Designing a nanobody against a bacterial DUF814 domain-containing protein

The target, a DUF814 domain-containing protein: MRDSSNGFTESNRQAEARRVALTDSKPRIVVYELPGEWTLLVGATDVDNDYLSTTLVERDDWWFHADGAPGSHVILRSKPGERPGRETLRQAAAVAAYHSKARTAGTVRVYCTRGRYVRKPHGAETGTVEVSKGTVMKVRPDKNFAIRLSPKAKLEAPQRVNHN

The starting nanobody, numbered sequentially along the chain: QVQLQESGGGLVQAGGSLRLSCAASGSLKNFLFMGWYRQAPGKEREFVAAIVIGGNTEYADSVKGRFTISRDNAKNTVYLQMNSLKPEDTAVYYCAVVSLTVNGFDYWGQGTQVTVSS

Predicted structure:
Amino acid sequence: MRDSSNGFTESNRQAEARRVALTDSKPRIVVYELPGEWTLLVGATDVDNDYLSTTLVERDDWWFHADGAPGSHVILRSKPGERPGRETLRQAAAVAAYHSKARTAGTVRVYCTRGRYVRKPHGAETGTVEVSKGTVMKVRPDKNFAIRLSPKAKLEAPQRVNHN
Amino acid sequence: QVQLQESGGGLVQAGGSLRLSCAASGSLKNFLFMGWYRQAPGKEREFVAAIVIGGNTEYADSVKGRFTISRDNAKNTVYLQMNSLKPEDTAVYYCAVVSLTVNGFDYWGQGTQVTVSS
């Protein structure tokens, strides 16, 4: 098991400088739906990543970040009573790879752990967290299977047919 | 559980302004989107404006530039500032929340009437 944080990259320093220039901006969280109705949350900047990894993440969520490259923090929101399968985890990791500086590589290493093992140390730089107890996945960057959610599409919620 | 209560509707002349409020009982941290729909008699419900998790906003094309959505997390309240109102904005306006739950159930307010006279 690897006990390292990928939030200490050069991308974090560049994102930190840009964040200072946009100090009154709201966090920008991109929301995807993966096959099986899974919700994926993606941070766009170091401020967004901090918000996602310190405030939005829950203990049983799955956390993803490109290993050894700058990129977004990515959360797969847990479902009560259900665990994501291997393909769902691979898809979440592929989206994390897509939202990283390594996205043009053929295969990207992506670190994956549970939300309970994500911590923001006192004094750490914006967008930097410590992680533990995770594994590394090798995936191709991809988001073609992911549907970006919008309030219009989601609030027009599909009708379900009763089978009684 | 989230319960939503709208207020601020009323009668206004075309070109006027109104501000709608939606007070929530419960935590707004557990939503994907929170915002406003509207429905005129005999028509389908349509999207108006929403705040996405993290704070960004989205608007229907028909209201962009005229309506502004905002929130006050300390008061658990979402606002819709409606400027340059037109008769076609006449509808019942509903506040809605899409939660992060597996079931995807939405929470809806009871609605507030907005009537724009020509």

All structures and effects described here come from computational prediction and may not reflect real binding.

1. With phenylalanine in place of Ile53 in CDR2 and tryptophan in place of Val102 in CDR3, the nanobody's predicted engagement with the target faded. Ile53 had rested against the target's Leu41 and Leu56, whereas the phenylalanine met Ile29 and Tyr51. The tryptophan kept the valine's contact with target Lys79 and added Pro80. The binder shifted, gaining backbone hydrogen bonds to Arg77 and Arg160 but pulling its Val52 off Pro151. The larger rings may have cost more in fit than they added.

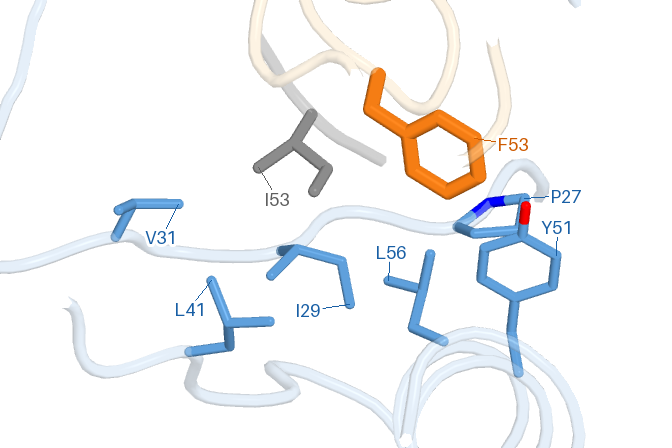
Phenylalanine in place of Ile53 near target Ile29, Leu41, Tyr51 and Leu56, with the old side chain gray, the new one orange and target residues blue. The close-ups each come from a single predicted structure, whose polar contacts are dashed; a bond that most other predictions lack is treated as absent in the text.

2. Arginine in place of Ala50 in CDR2, with phenylalanine in place of Leu100 and alanine in place of Val102 in CDR3, strongly disfavored predicted binding. The original residues had touched the target's Pro151, Arg77 and Lys79, respectively. The variant could not be placed reliably, so there were no new contacts to explain the loss.

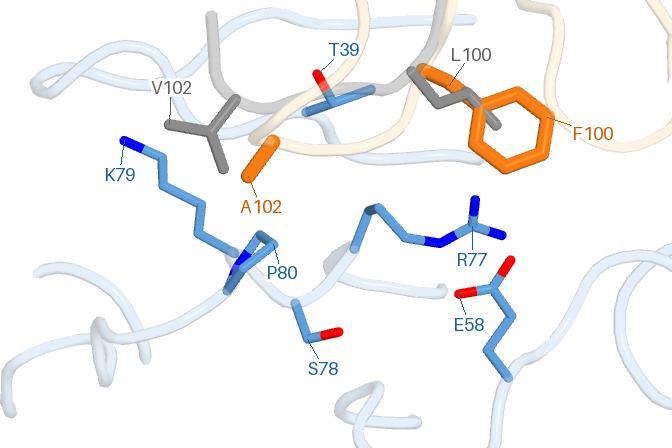
Phenylalanine in place of Leu100 and alanine in place of Val102, laid onto the earlier pose near target Arg77, Lys79 and Pro80.

3. When arginine in place of Lys29 and tyrosine in place of Asn30 in CDR1 were introduced with proline in place of Ser99 in CDR3, predicted binding improved. Asn30 had only grazed the target's Glu58, but the tyrosine lay against Thr55 and Leu56 and hydrogen-bonded to the Thr55 backbone. Arg29 brushed Glu58, where the lysine had made no lasting contact, and position 99 stayed off the target. The binder's Leu32 also picked up Thr39. All three changes were carried forward.

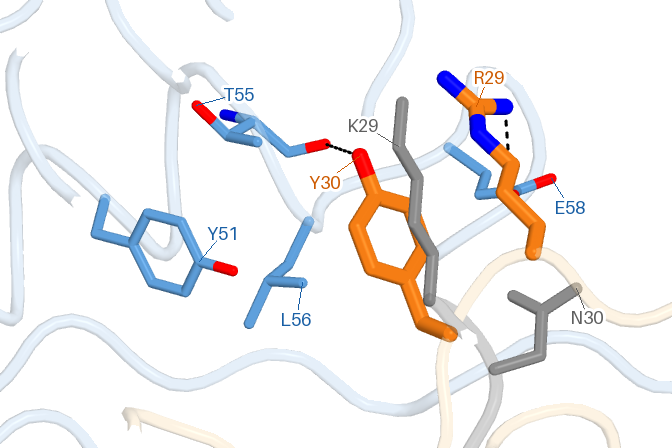
Tyrosine in place of Asn30 and arginine in place of Lys29 near target Thr55, Leu56 and Glu58, with the old binder laid onto the new pose.

4. Predicted affinity went down for the variant with asparagine in place of Tyr30, serine in place of Asn56 and aspartate in place of the binder's Glu58. Position 30 lost its hold on target Thr55 and Leu56. In CDR2, Ser56 settled against Pro27, which the asparagine had only skimmed, while the shorter aspartate scarcely reached Pro151, the glutamate's partner. Either loss could have contributed.

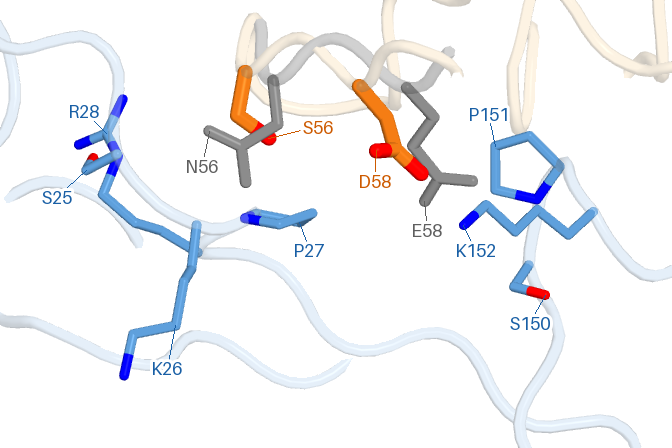
Serine in place of Asn56 and aspartate in place of Glu58, near target Pro27, Arg28, Pro151 and Lys152.

5. The binder with lysine in place of Arg29, asparagine in place of Leu32 and leucine in place of Val98 was expected to bind less avidly than the best design so far. Leu32 had covered the target's Val31 and Thr39, but neither the polar asparagine nor Lys29 held a steady contact. In CDR3, position 98 moved from Lys154 to Gln159 as the binder shifted. Giving up the nonpolar contact at 32 was one plausible cost.

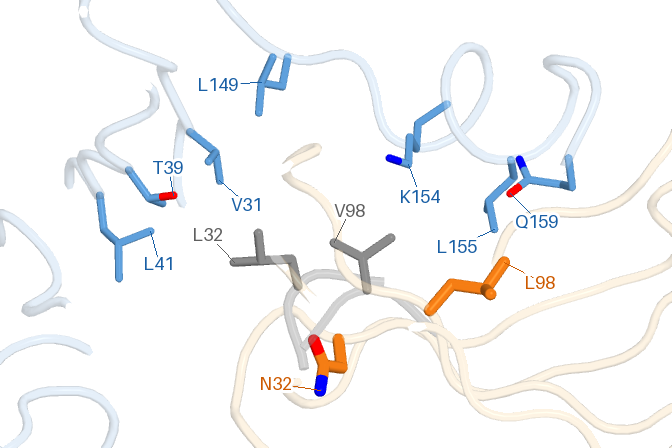
Asparagine in place of Leu32 and leucine in place of Val98, near target Val31, Thr39, Lys154 and Gln159.

6. With isoleucine in place of the binder's Glu58 as the only change, predicted engagement fell sharply. The glutamate had lain against target Pro151, and the variant had no dependable binding position. A branched, nonpolar side chain probably suited this spot poorly, with polar Ser150 and charged Lys152 on either side of the proline.

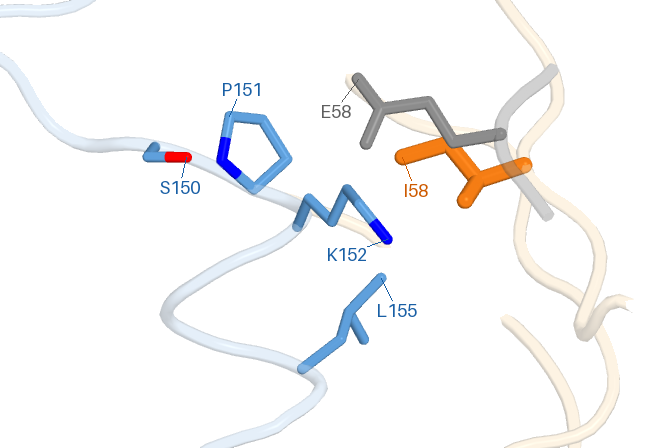
Isoleucine in place of Glu58, near target Ser150, Pro151 and Lys152.

7. Valine in place of Phe33 in CDR1, together with serine in place of Asn56, strongly favored predicted binding. The phenylalanine had spanned target Leu149, Ser150 and Pro151, whereas the valine sat among Pro151, Lys154 and Leu155. Ser56 gave up the asparagine's faint contacts. As the binder shifted, its Leu32 reached Lys154, Val52 reached Val31, and framework Tyr37 traded a hydrogen bond to the Pro151 backbone for one to Glu156. Tyr30 lost its hydrogen bond, and Leu32 left Val31. The smaller valine may have let the target's helix seat better, though neither change was tested alone. Both were kept.

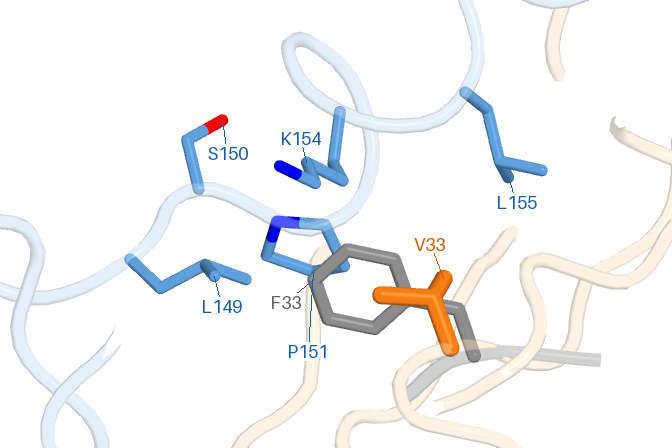
Valine in place of Phe33, near target Leu149, Pro151, Lys154 and Leu155.

8. When valine in place of Gly35 was introduced at the end of CDR1, predicted binding was greatly weakened. The glycine had sat just within reach of target Leu155, and the valine variant found no convincing pose. Having no side chain here probably left room for that leucine.

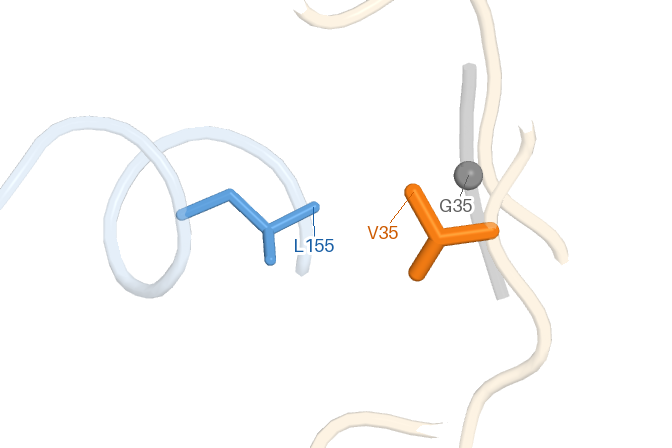
Valine in place of Gly35, beside target Leu155.

9. Predicted affinity dropped with asparagine in place of Tyr30, this time on its own. The asparagine hydrogen-bonded to target Tyr51 and still touched Leu56, but lost Thr55. Since the tyrosine no longer made a hydrogen bond in this pose, its value likely lay in the ring's broad contact with the helix.

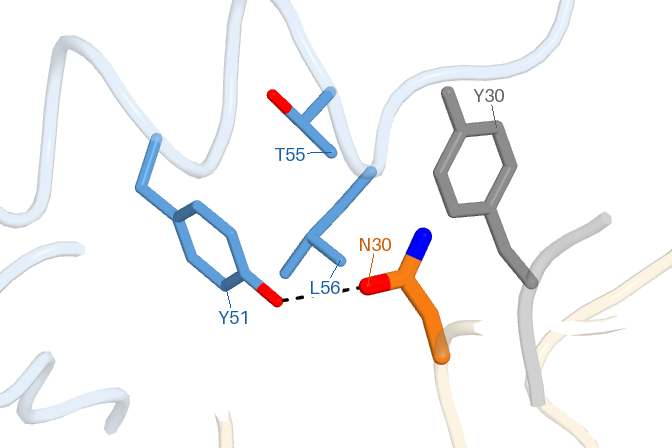
Asparagine in place of Tyr30, near target Tyr51, Thr55 and Leu56.

10. The binder with arginine in place of Ala50 and asparagine in place of Asp106 in CDR3 was expected to bind far less avidly than the best design so far. Neutral asparagine could not keep the aspartate's salt bridge to target Arg160. Arg50 lost the alanine's contact with Pro151 and only grazed Lys152 and Leu155, and the shifted binder shed contacts with Thr55, Lys152 and Lys154. As in variant 2, a long, positive side chain may have been a poor fit beside these lysines.

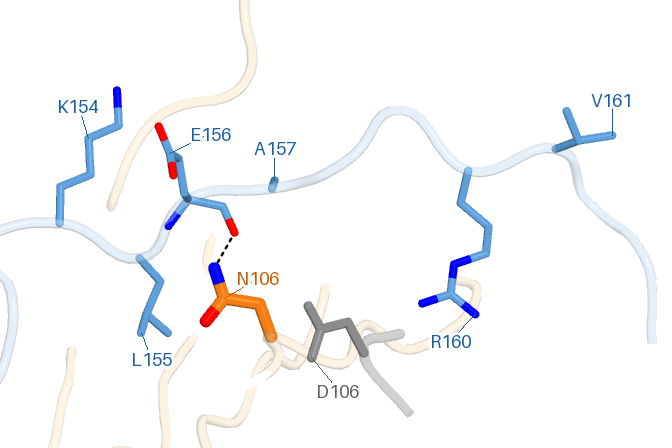
Asparagine in place of Asp106, near target Leu155, Glu156, Ala157 and Arg160.

11. With glutamine in place of Val98 and tyrosine in place of Asp106, predicted engagement declined. The glutamine kept target Lys154 and hydrogen-bonded to Gln159, but lost the valine's contacts with Leu155 and Arg160. The tyrosine lay along Gln159 and Val161, with backbone hydrogen bonds to Arg160 and Asn162. These gains apparently did not make up for the lost salt bridge and nonpolar contact.

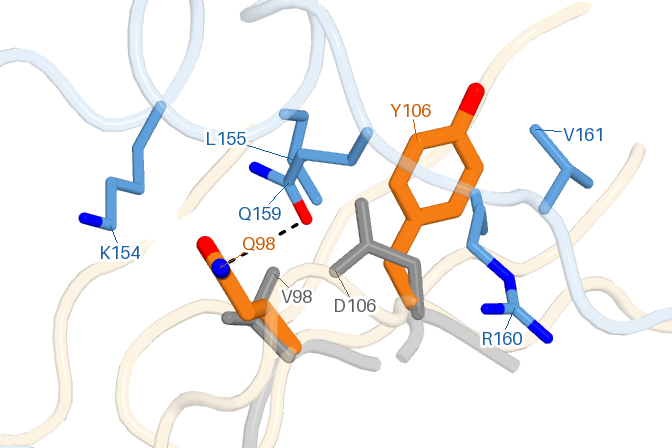
Tyrosine in place of Asp106 and glutamine in place of Val98, near target Lys154, Leu155, Gln159 and Arg160.

12. Leucine in place of Gly55 and phenylalanine in place of Ser56 in CDR2, with leucine in place of Phe105 in CDR3, heavily disfavored predicted binding. Positions 55 and 56, previously clear of the target, now met Tyr51 and Pro27, while position 105 lost Val161. The binder adopted a different pose, perhaps pushed by the added bulk in CDR2.

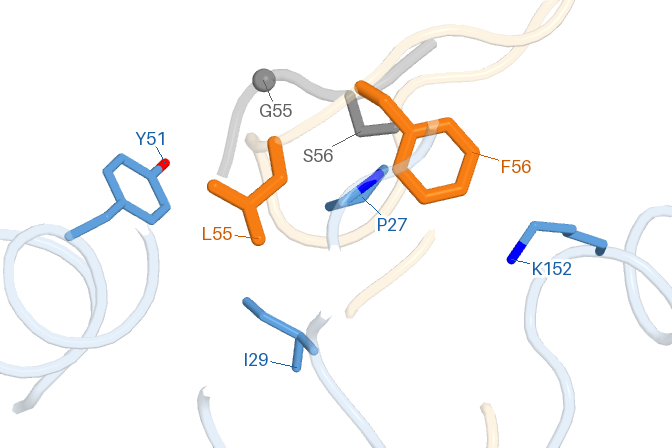
Leucine in place of Gly55 and phenylalanine in place of Ser56 near target Pro27 and Tyr51, with the old binder laid onto the new pose.

13. When methionine in place of Ala96 and threonine in place of Phe105 were introduced into CDR3, predicted binding was much weakened. Methionine, like alanine, hardly reached target Leu155. The threonine lost the ring's contact with Val161 and only brushed Asn162. The binder shifted, breaking the hydrogen bond from its Tyr37 to Glu156. Together with variant 12, this hinted that position 105 benefits from a large ring.

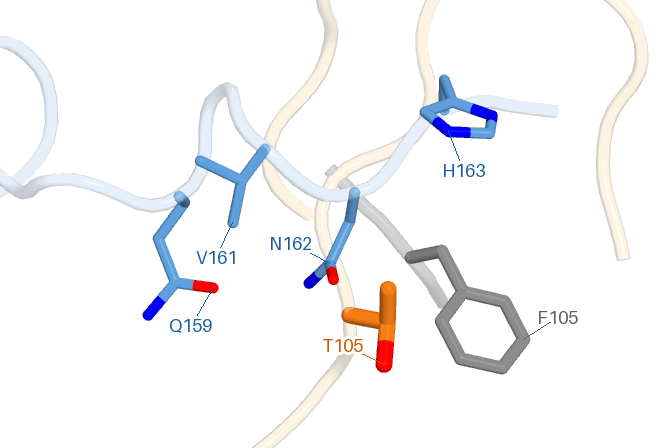
Threonine in place of Phe105, near target Val161 and Asn162.

14. Predicted affinity went up with arginine in place of Thr101 in CDR3. The threonine had only skimmed the target's Glu58 and Arg77, whereas the longer, positive arginine lay against Glu58 and formed a salt bridge with it. That pairing likely explained the gain, and the change was kept.

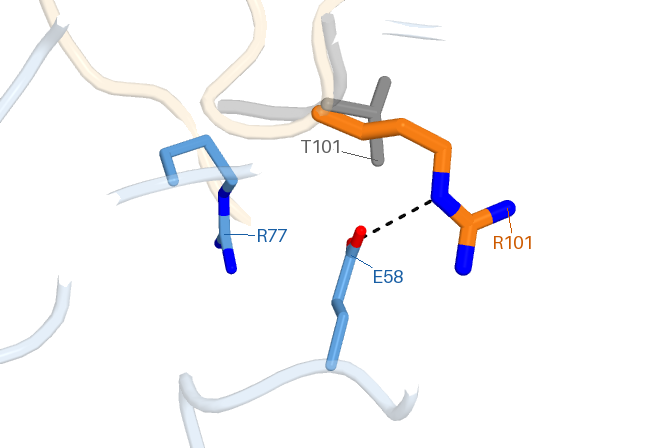
Arginine in place of Thr101, near target Glu58 and Arg77.

15. The binder with tyrosine in place of Val33, tryptophan in place of Phe105 and leucine in place of Asp106 was expected to bind much less avidly than the best design so far. In that design, Val33 sat against the target's helix, Phe105 touched Arg160, and Asp106 hydrogen-bonded to Gln159 and, through its backbone, to Arg160 and Asn162. The variant yielded no trustworthy pose, so the loss could not be traced to any one change.

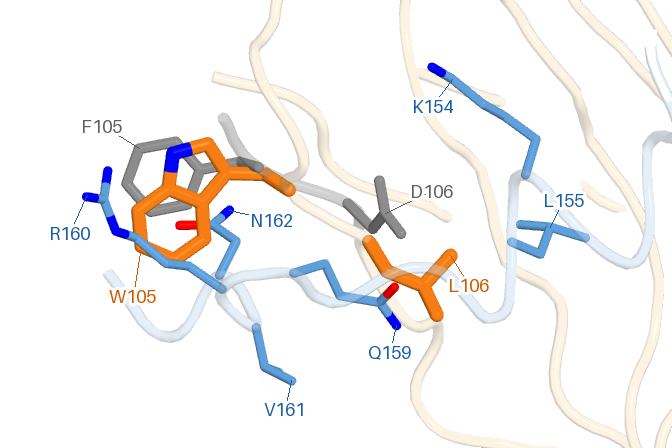
Leucine in place of Asp106 and tryptophan in place of Phe105, laid onto the earlier pose near target Gln159, Arg160, Val161 and Asn162.

Variant 14 was the best design overall, with a confidently modelled interface and far better predicted binding than the start. It carried Arg29, Tyr30, Val33, Ser56, Pro99 and Arg101.

Its sequence: QVQLQESGGGLVQAGGSLRLSCAASGSLRYFLVMGWYRQAPGKEREFVAAIVIGGSTEYADSVKGRFTISRDNAKNTVYLQMNSLKPEDTAVYYCAVVPLRVNGFDYWGQGTQVTVSS

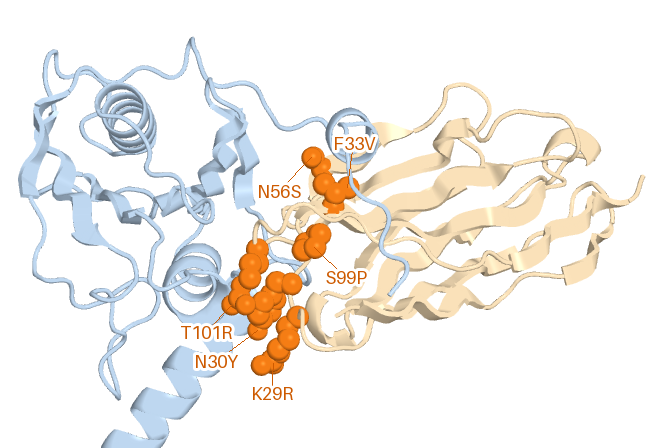
The final complex, with the target pale blue, the binder pale orange and side chains that differ from the start as orange spheres.

The predictions favor a binder that cradles the target's helix from Pro151 to Glu156 with small residues: Val33, Gly35, Ala50 and Val98. Around them, the binder's Phe47 meets Lys152, Tyr37 hydrogen-bonds to Glu156, and Glu58 hydrogen-bonds to Ser150 and the Lys152 backbone. The neighboring patch of target Val31, Thr39, Leu41, Thr55 and Leu56 suits a broad ring at binder position 30 and aliphatic side chains at 32, 52, 53 and 100. In CDR3, the predictions favor arginine at 101 opposite the target's Glu58, and phenylalanine at 105 and aspartate at 106 along Gln159 to Asn162.

The clearest things to avoid, each tested alone, are valine at 35, isoleucine at 58 and asparagine at 30. Arginine at 50, added bulk in CDR2, a polar residue at 32 and replacements at 98, 105 or 106 also accompanied weaker predicted binding, though always alongside other changes.